The target is a Rap1a immunity protein domain-containing protein from Alphaproteobacteria.

Target sequence: MRHLLLPAAAISLFAAPVQAMPVREFIARWTAVGKLGEMARLDPELRRLVNELEAILEAWRADVDKGKATGEPIACPPPRGQAKFDSDKLMAYFKALSPAEQEVELKDGLYAYLNKTYPCPMA

Starting nanobody, numbered sequentially along the chain: EVQLVESGGGLVQPGGSLTLSCAASGSLFSKDILAWYRQAPGKKRELVAGMAGSGSTFYMDSVKGRFTISRDNAKNSVYLQMNSLRAEDTAVYYCAAFRIRSDILWDMYWGQGTLVTVSS

Predicted starting complex, target first:
Amino acid sequence: MRHLLLPAAAISLFAAPVQAMPVREFIARWTAVGKLGEMARLDPELRRLVNELEAILEAWRADVDKGKATGEPIACPPPRGQAKFDSDKLMAYFKALSPAEQEVELKDGLYAYLNKTYPCPMA
Amino acid sequence: EVQLVESGGGLVQPGGSLTLSCAASGSLFSKDILAWYRQAPGKKRELVAGMAGSGSTFYMDSVKGRFTISRDNAKNSVYLQMNSLRAEDTAVYYCAAFRIRSDILWDMYWGQGTLVTVSS
């Protein structure tokens, strides 16, 4: 029930309450489109999956900035434009999760990966 | 940047042949991924054929053996040879070029489309 959003127009009681795909589904879809090899970017499915990642990355950056303002950042990445996203490392991390851990929402899985990838120094 | 202009569409009878051309107004890089898409009335745009920078090709199942994608870097052009045309091949055909920047970032360039009608 995380994102019962407020478009004022039409709020459904259960407008797909598990709207975000689990990590397990992301792995499957990413793997399937990846079978196209060099051609994967021609498939609109890859654009859809990348758009999901980009939306979460933007939310994560906002949460990092919010934590800096309160002195308790969730992660300490380099400045924008200086961190490089590595999809192979992300997929390796996701595939190493247990089946139960792969049932978490993609957002939560990606946050865990990013926070682990960019830990803040010990004080 | 790259601008793409398709030509060669028209009316053709079933079993006929047609060659689509796509002229680029900027330089195509040898590593650009090139493709033809089509969109029939009331349908989603679909990938018809693609060519990677390596020269590897892709064809949707329904056109395999009938259509051939090619490129001519000297003429800065992309082609789609269409043979044994069928009524279901009727669509607006779009040329596209994909310039890879990273594993999750690429630029896409689209033409305006050329209509192919296959009708007796």
């Amino acid at each position: 029930m995380r994102h019962l959003l407020l478009p004022a127009a039409a709020i459904s009681l259960f407008a797909a309450p598990v709207q975000a795909m689990p990590v397990r589904e992301f792995i499957a879809r990413w793997t399937a489109v990846g079978k196209l090899g060099e051609m994967a970017r021609l498939d609109p499915e890859l654009r859809r999956l990348v758009n999901e990642l980009e939306a979460i990355l933007e939310a994560w950056r906002a949460d990092v900035d919010k934590g800096k303002a309160t002195g308790e950042p969730i992660a300490c990445p380099p400045p924008r434009g200086q961190a490089k996203f590595d999809s192979d490392k992300l997929m390796a991390y996701f595939k190493a999760l247990s089946p139960a851990e792969q049932e978490v929402e993609l957002k939560d899985g990606l946050y865990a990966y990013l926070n682990k990838t960019y830990p803040c120094p010990m004080a | 940047e790259v601008q793409l202009v398709e030509s060669g569409g028209g009316l053709v009878q079933p079993g006929g042949s047609l060659t689509l051309s796509c002229a680029a107004s900027g330089s195509l890089f040898s590593k650009d991924i090139l493709a033809w898409y089509r969109q029939a009335p009331g349908k989603k745009r679909e990938l018809v054929a693609g060519m990677a920078g390596s020269g590897s090709t892709f064809y949707m199942d329904s056109v395999k053996g009938r259509f051939t994608i090619s490129r001519d870097n000297a003429k800065n052009s992309v082609y789609l040879q269409m043979n044994s045309l069928r009524a279901e091949d009727t669509a607006v055909y779009y040329c596209a070029a994909f310039r890879i920047r990273s594993d999750i970032l690429w630029d896409m360039y689209w033409g305006q489309g050329t209509l192919v009608t296959v009708s007796s």

Nothing here is measured in a lab: both the structures and the effects of mutations are computed predictions.

## Design 1: A52->Y

Q: A52, in the binder's CDR2 loop, rests against the target's E38 and M39. What is the binding consequence of A52->Y?

A: Greatly reduced predicted binding, so the starting design remains the baseline. The variant cannot be placed reliably on the target, perhaps because a tyrosine ring does not fit where alanine's methyl group sits.

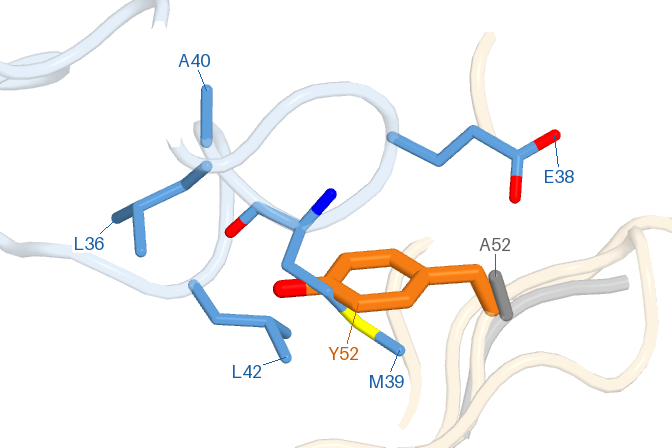
A52->Y laid onto the baseline's pose, with the old side chain gray, the new one orange and target residues, including E38, M39 and L42, blue. Only one of the repeated predictions is pictured each time, with dashes for its possible hydrogen bonds; only those that persist from model to model count as bonds in the text.

## Design 2: S56->M and I100->F

Q: S56 in CDR2 grazes target E38 and M39, while I100 in CDR3 leans on target R41. What effect do S56->M and I100->F have together?

A: Very unfavourable: predicted binding suffers badly. No dependable pose emerges. Both mutations add bulk, but their effects cannot be separated.

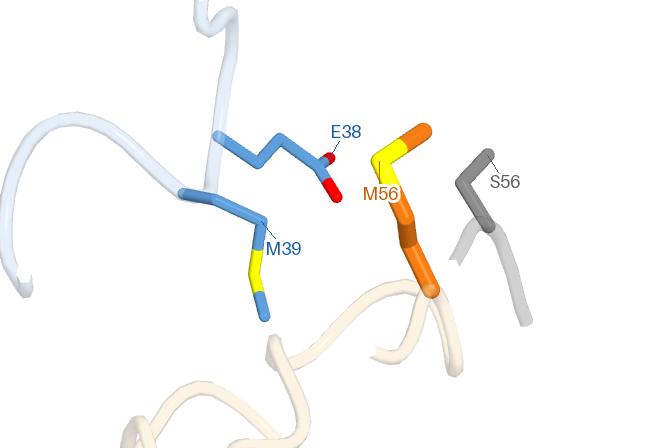
S56->M beside target E38 and M39.

## Design 3: M108->E

Q: M108 in CDR3 makes only glancing contact with target R47. How would binding shift with M108->E?

A: It is predicted to strengthen, and this design becomes the baseline. E108 forms a salt bridge with R47. The gain probably comes from giving the positively charged arginine a negative partner, which methionine cannot supply.

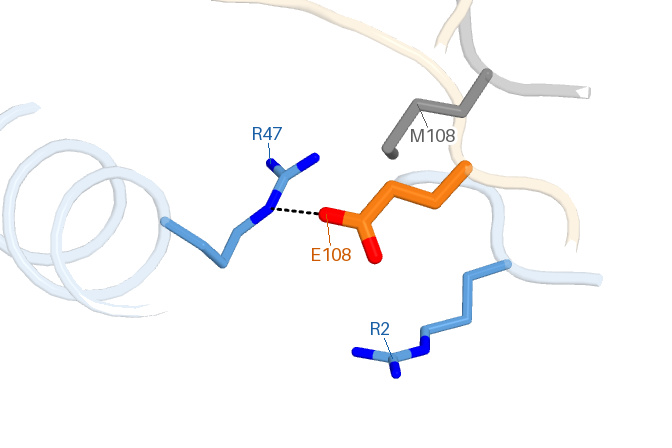
M108->E with target R2 and R47.

## Design 4: G50->Y

Q: G50 in CDR2 lies just within reach of target M39 and L42. Is there any binding penalty or bonus from G50->Y?

A: A large predicted penalty. There is no trustworthy pose from which to read contacts. Glycine has no side chain, so it may leave room for the target that a ring would take away.

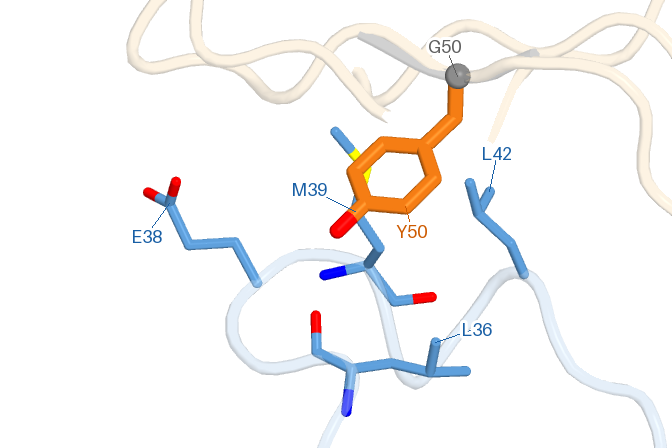
G50->Y laid onto the baseline's pose, near target L36, E38, M39 and L42.

## Design 5: A52->R and T57->S

Q: In CDR2, A52 sits against target E38 and M39, and T57 brushes M39. What do A52->R and T57->S mean for binding?

A: Much reduced binding is predicted. R52 still touches E38 and M39 but forms no salt bridge, and S57 has no consistent contact. Binder F58 gains contact with target L42, while binder S54 loses its hydrogen bond to E38. Arginine's bulk may displace the loop, though T57->S could contribute. Opposite charges placed side by side do not necessarily pair.

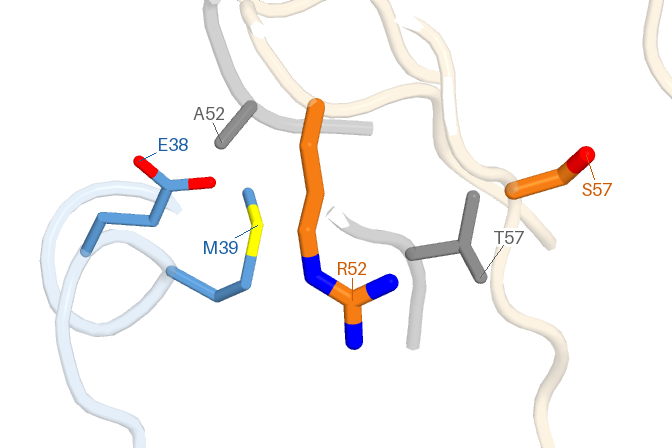
A52->R and T57->S with target E38 and M39.

## Design 6: D103->N and I104->W

Q: In CDR3, D103 hydrogen-bonds to the side chain and backbone of target S87, bonds through its own backbone to target R41, and lies near the like-charged target D86. Its neighbour I104 nestles against target V50 and F85. How do D103->N and I104->W affect binding?

A: Unfavourably: modelled binding suffers. W104 keeps the old contacts and adds target W30, L53 and S87, while N103 retains only the bond to R41. Losing the S87 hydrogen bonds may outweigh both the wider packing and the removal of a repulsive charge, but neither mutation is tested alone.

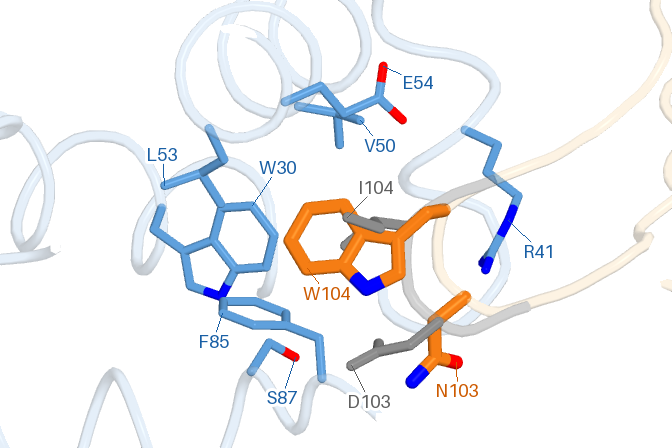
D103->N and I104->W among target W30, R41, V50, L53, F85 and S87.

## Design 7: F98->M

Q: F98 in CDR3 presses against target L42. Which way, if any, would binding move with F98->M?

A: It is expected to strengthen, and M98 joins E108 in the baseline. Methionine keeps the L42 contact. Binder I33 now reaches target R41, while binder S102 loses its backbone hydrogen bond to that residue. A slimmer, more flexible side chain may let the surfaces settle together better.

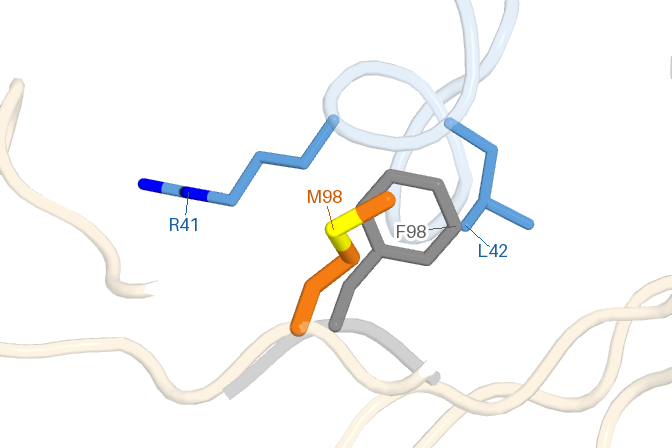
F98->M beside target R41 and L42.

## Design 8: A52->L and I100->V

Q: A52 in CDR2 contacts target E38 and M39, and I100 in CDR3 contacts target R41. Do A52->L and I100->V bring any binding cost or benefit?

A: A heavy predicted cost. Both new residues keep the same partners, but binder A35 loses contact with target L42, and binder S54 no longer bonds to E38. Leucine may wedge the surfaces apart, consistent with the earlier enlargements at 52, although V100 may share the responsibility.

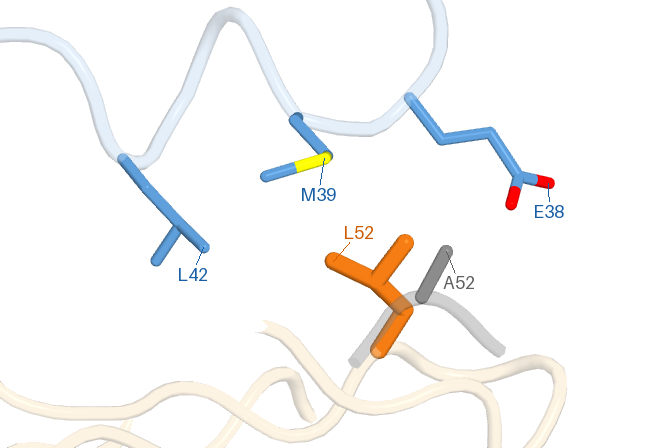
A52->L near target E38, M39 and L42.

## Design 9: G50->M

Q: G50 in CDR2 only skims target M39 and L42. What follows for binding from G50->M?

A: Sharply reduced predicted binding, with no reliable placement on the target. A flexible chain fares poorly just as the ring does, which suggests that there is little room at this position.

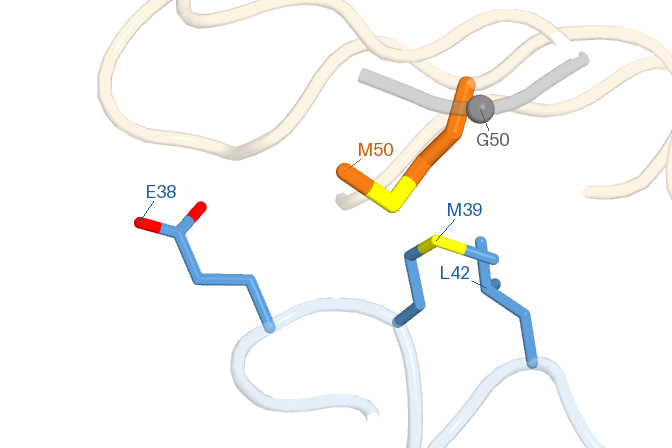
G50->M near target E38, M39 and L42.

## Design 10: I33->F

Q: I33 in CDR1 lies against target R41 and L42. How would you characterise the effect of I33->F?

A: Strongly unfavourable for computed binding. F33 keeps L42 but trades R41 for target E38. Binder Y37 gains contact with target P44, and binder S56 gains a hydrogen bond to E38. The ring may force a poorer overall fit despite these additions.

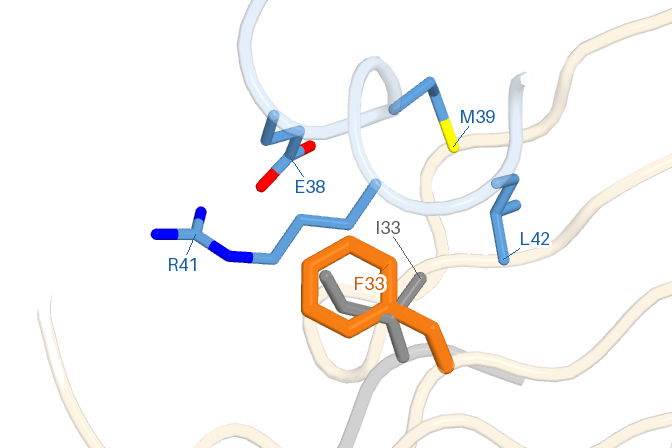
I33->F with target E38, M39, R41 and L42.

## Design 11: I33->V

Q: How would binding shift if the same CDR1 residue, touching target R41 and L42, underwent I33->V?

A: It is predicted to weaken. V33 contacts target M39 and L42 but no longer R41, although binder S102 regains its backbone bond there. Valine is one carbon smaller, so isoleucine may have just the reach and shape to span R41 and L42.

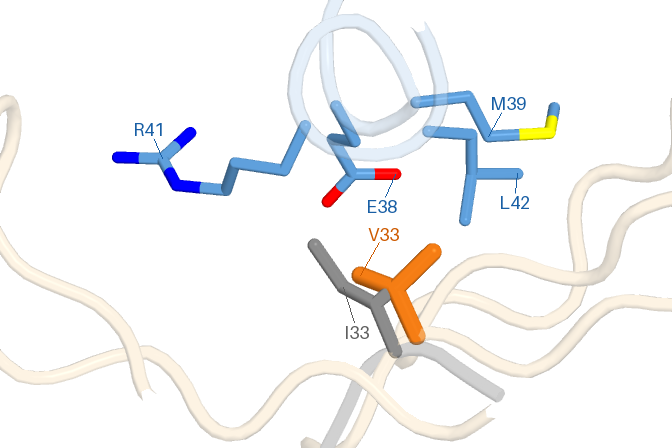
I33->V with target E38, M39, R41 and L42.

## Design 12: A52->Q and D103->W

Q: A52 in CDR2 meets target E38 and M39, while D103 in CDR3 hydrogen-bonds to target R41 and S87. Any bonus or penalty from A52->Q with D103->W?

A: A severe penalty in predicted binding. No convincing pose is found, so contacts cannot explain it. Crowding at 52 and loss of aspartate's hydrogen bonds are both plausible.

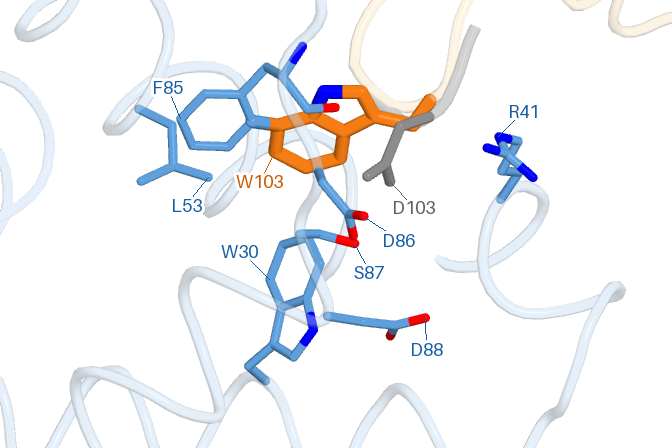
D103->W among target residues including R41, F85, D86 and S87.

## Design 13: D103->S

Q: D103 in CDR3 bonds to target R41 and S87 while holding its negative charge near target D86. What is the binding consequence of D103->S?

A: Greatly reduced binding in the prediction. S103 keeps the R41 bond and one hydrogen bond to S87, and binder S102 again bonds to R41. However, serine neither bonds to the S87 backbone nor packs against that residue. Those interactions seem to be worth more than relief from the nearby charge.

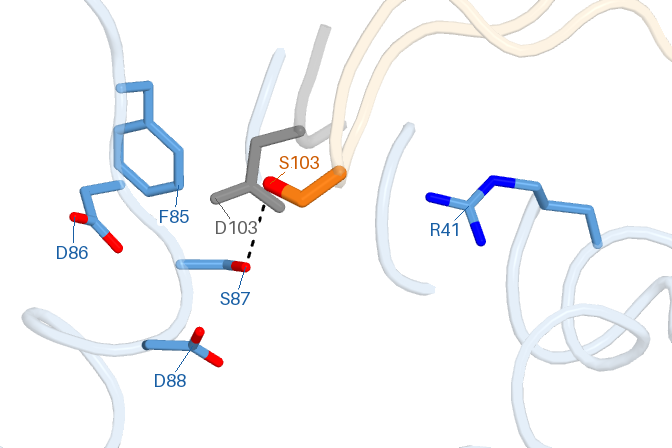
D103->S with target R41, F85, D86, S87 and D88.

## Design 14: M98->V

Q: M98 in CDR3 rests on target L42. What effect does M98->V have?

A: Neutral: predicted binding is about the same, and the baseline keeps M98. V98 leans on target R41 instead of L42, apparently exchanging one contact for another of similar value.

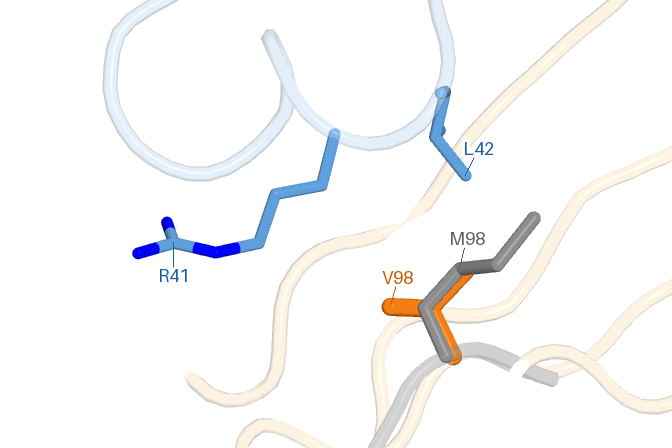
M98->V beside target R41 and L42.

## Design 15: D103->I

Q: D103 in CDR3 engages target S87 and, through its own backbone, target R41. How would binding respond to D103->I?

A: It is expected to weaken greatly. Only the R41 bond survives, as it needs no particular side chain. Isoleucine's side chain cannot form hydrogen bonds, which again points to the importance of the polar links to S87.

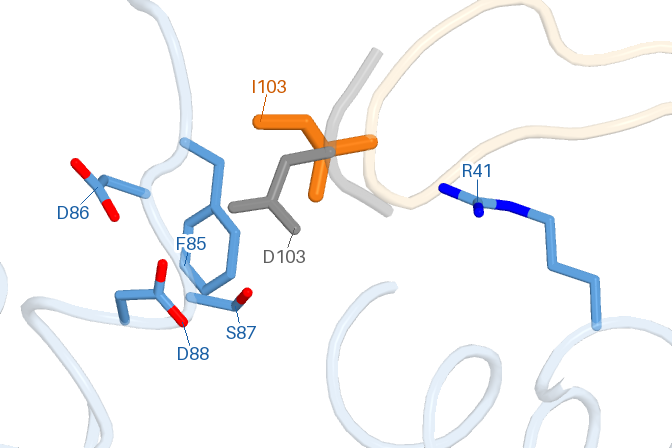
D103->I with target R41, F85, D86, S87 and D88.

## Design 16: E108->Q

Q: E108 in CDR3 forms a salt bridge with target R47. Is any binding gained or lost with E108->Q?

A: A loss is predicted. Q108 hardly contacts R47, and a new hydrogen bond from binder S56 to target E38 does not appear to compensate. Glutamine has nearly the shape of glutamate but is neutral, so charge is probably what matters here.

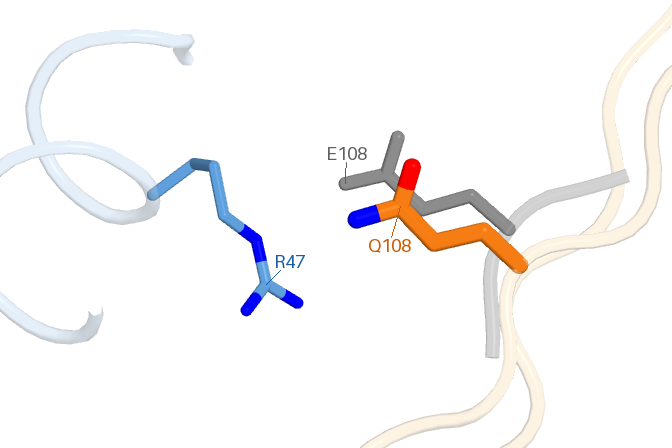
E108->Q beside target R47.

## Design 17: I33->Y and S54->I

Q: I33 in CDR1 touches target R41 and L42, and S54 in CDR2 hydrogen-bonds to target E38. What do I33->Y and S54->I mean for binding?

A: Much reduced modelled binding. Y33 lies against E38 and L42 and bonds to the E38 backbone, but gives up R41, and I54 finds no lasting partner. Binder S56 gains a bond to E38, while binder W106 loses a backbone bond to target R47. The result resembles I33->F, so the ring may be enough to explain it, leaving the role of I54 uncertain.

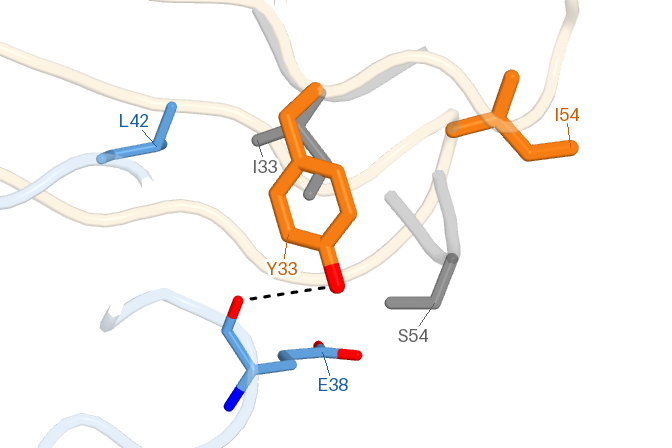
I33->Y and S54->I near target E38 and L42, with the old binder laid onto the new pose.

## Design 18: F58->L and M98->V

Q: F58 in CDR2 sits against target M39, and M98 in CDR3 against target L42. What is the effect of F58->L with M98->V?

A: Favourable: predicted binding improves, and both mutations enter the baseline. L58 keeps M39, while V98 turns to target R41. Binder I33 moves from R41 to target E38, and binder S54 and W106 lose their hydrogen bonds to target E38 and R47, respectively. Since M98->V alone is neutral, F58->L probably supplies the gain, by itself or in concert with valine. The contacts do not show why.

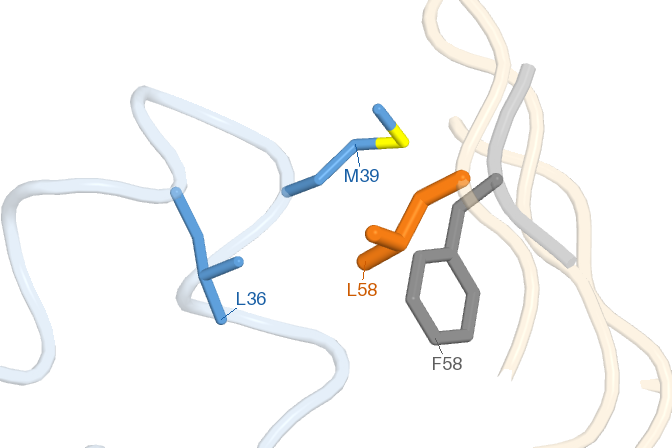
F58->L near target L36 and M39.

## The overall best

Design 18 ranks highest. It differs from the start by F58->L, F98->V and M108->E, and has far better predicted binding and a confidently modelled interface.

Its sequence: EVQLVESGGGLVQPGGSLTLSCAASGSLFSKDILAWYRQAPGKKRELVAGMAGSGSTLYMDSVKGRFTISRDNAKNSVYLQMNSLRAEDTAVYYCAAVRIRSDILWDEYWGQGTLVTVSS

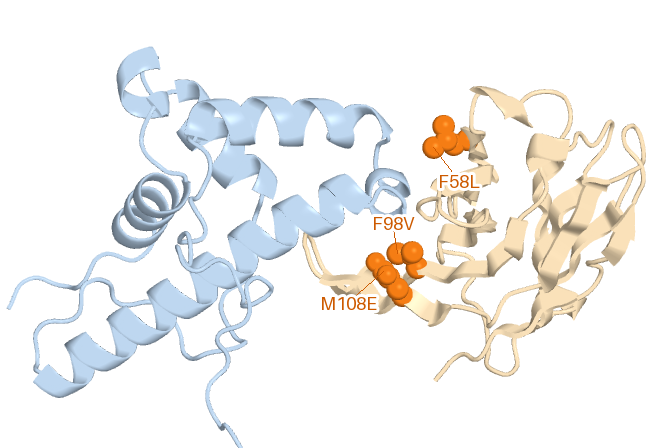
The whole final complex, with the target pale blue, the binder pale orange and the side chains that differ from the start as orange spheres.

## What the target wants

In CDR3, the predictions favour two acidic residues: E108 to pair with target R47, and D103 to hydrogen-bond with target S87, even with target D86 close by. Hydrophobic side chains accompany them in the best design. Binder I104 meets target V50 and F85, binder W106 spans target R41, L46, R47 and V50, and binder I100 rests on R41.

Around target M39 and L42, the predictions favour nonpolar side chains of modest size. L42 is surrounded by binder I33 and the framework residues A35, Y37 and L47, with Y37 also bonding to its backbone. Isoleucine is preferred at binder position 33, methionine or valine at 98, and leucine at 58, at least alongside V98. Binder G50 and A52 are best kept small.

The predictions argue against adding bulk at 50 or 52, putting a ring or a shorter chain at 33, replacing D103, and neutralising E108. Extra contacts alone are no sign of better predicted binding: close fit and well-placed polar partners appear to count for more.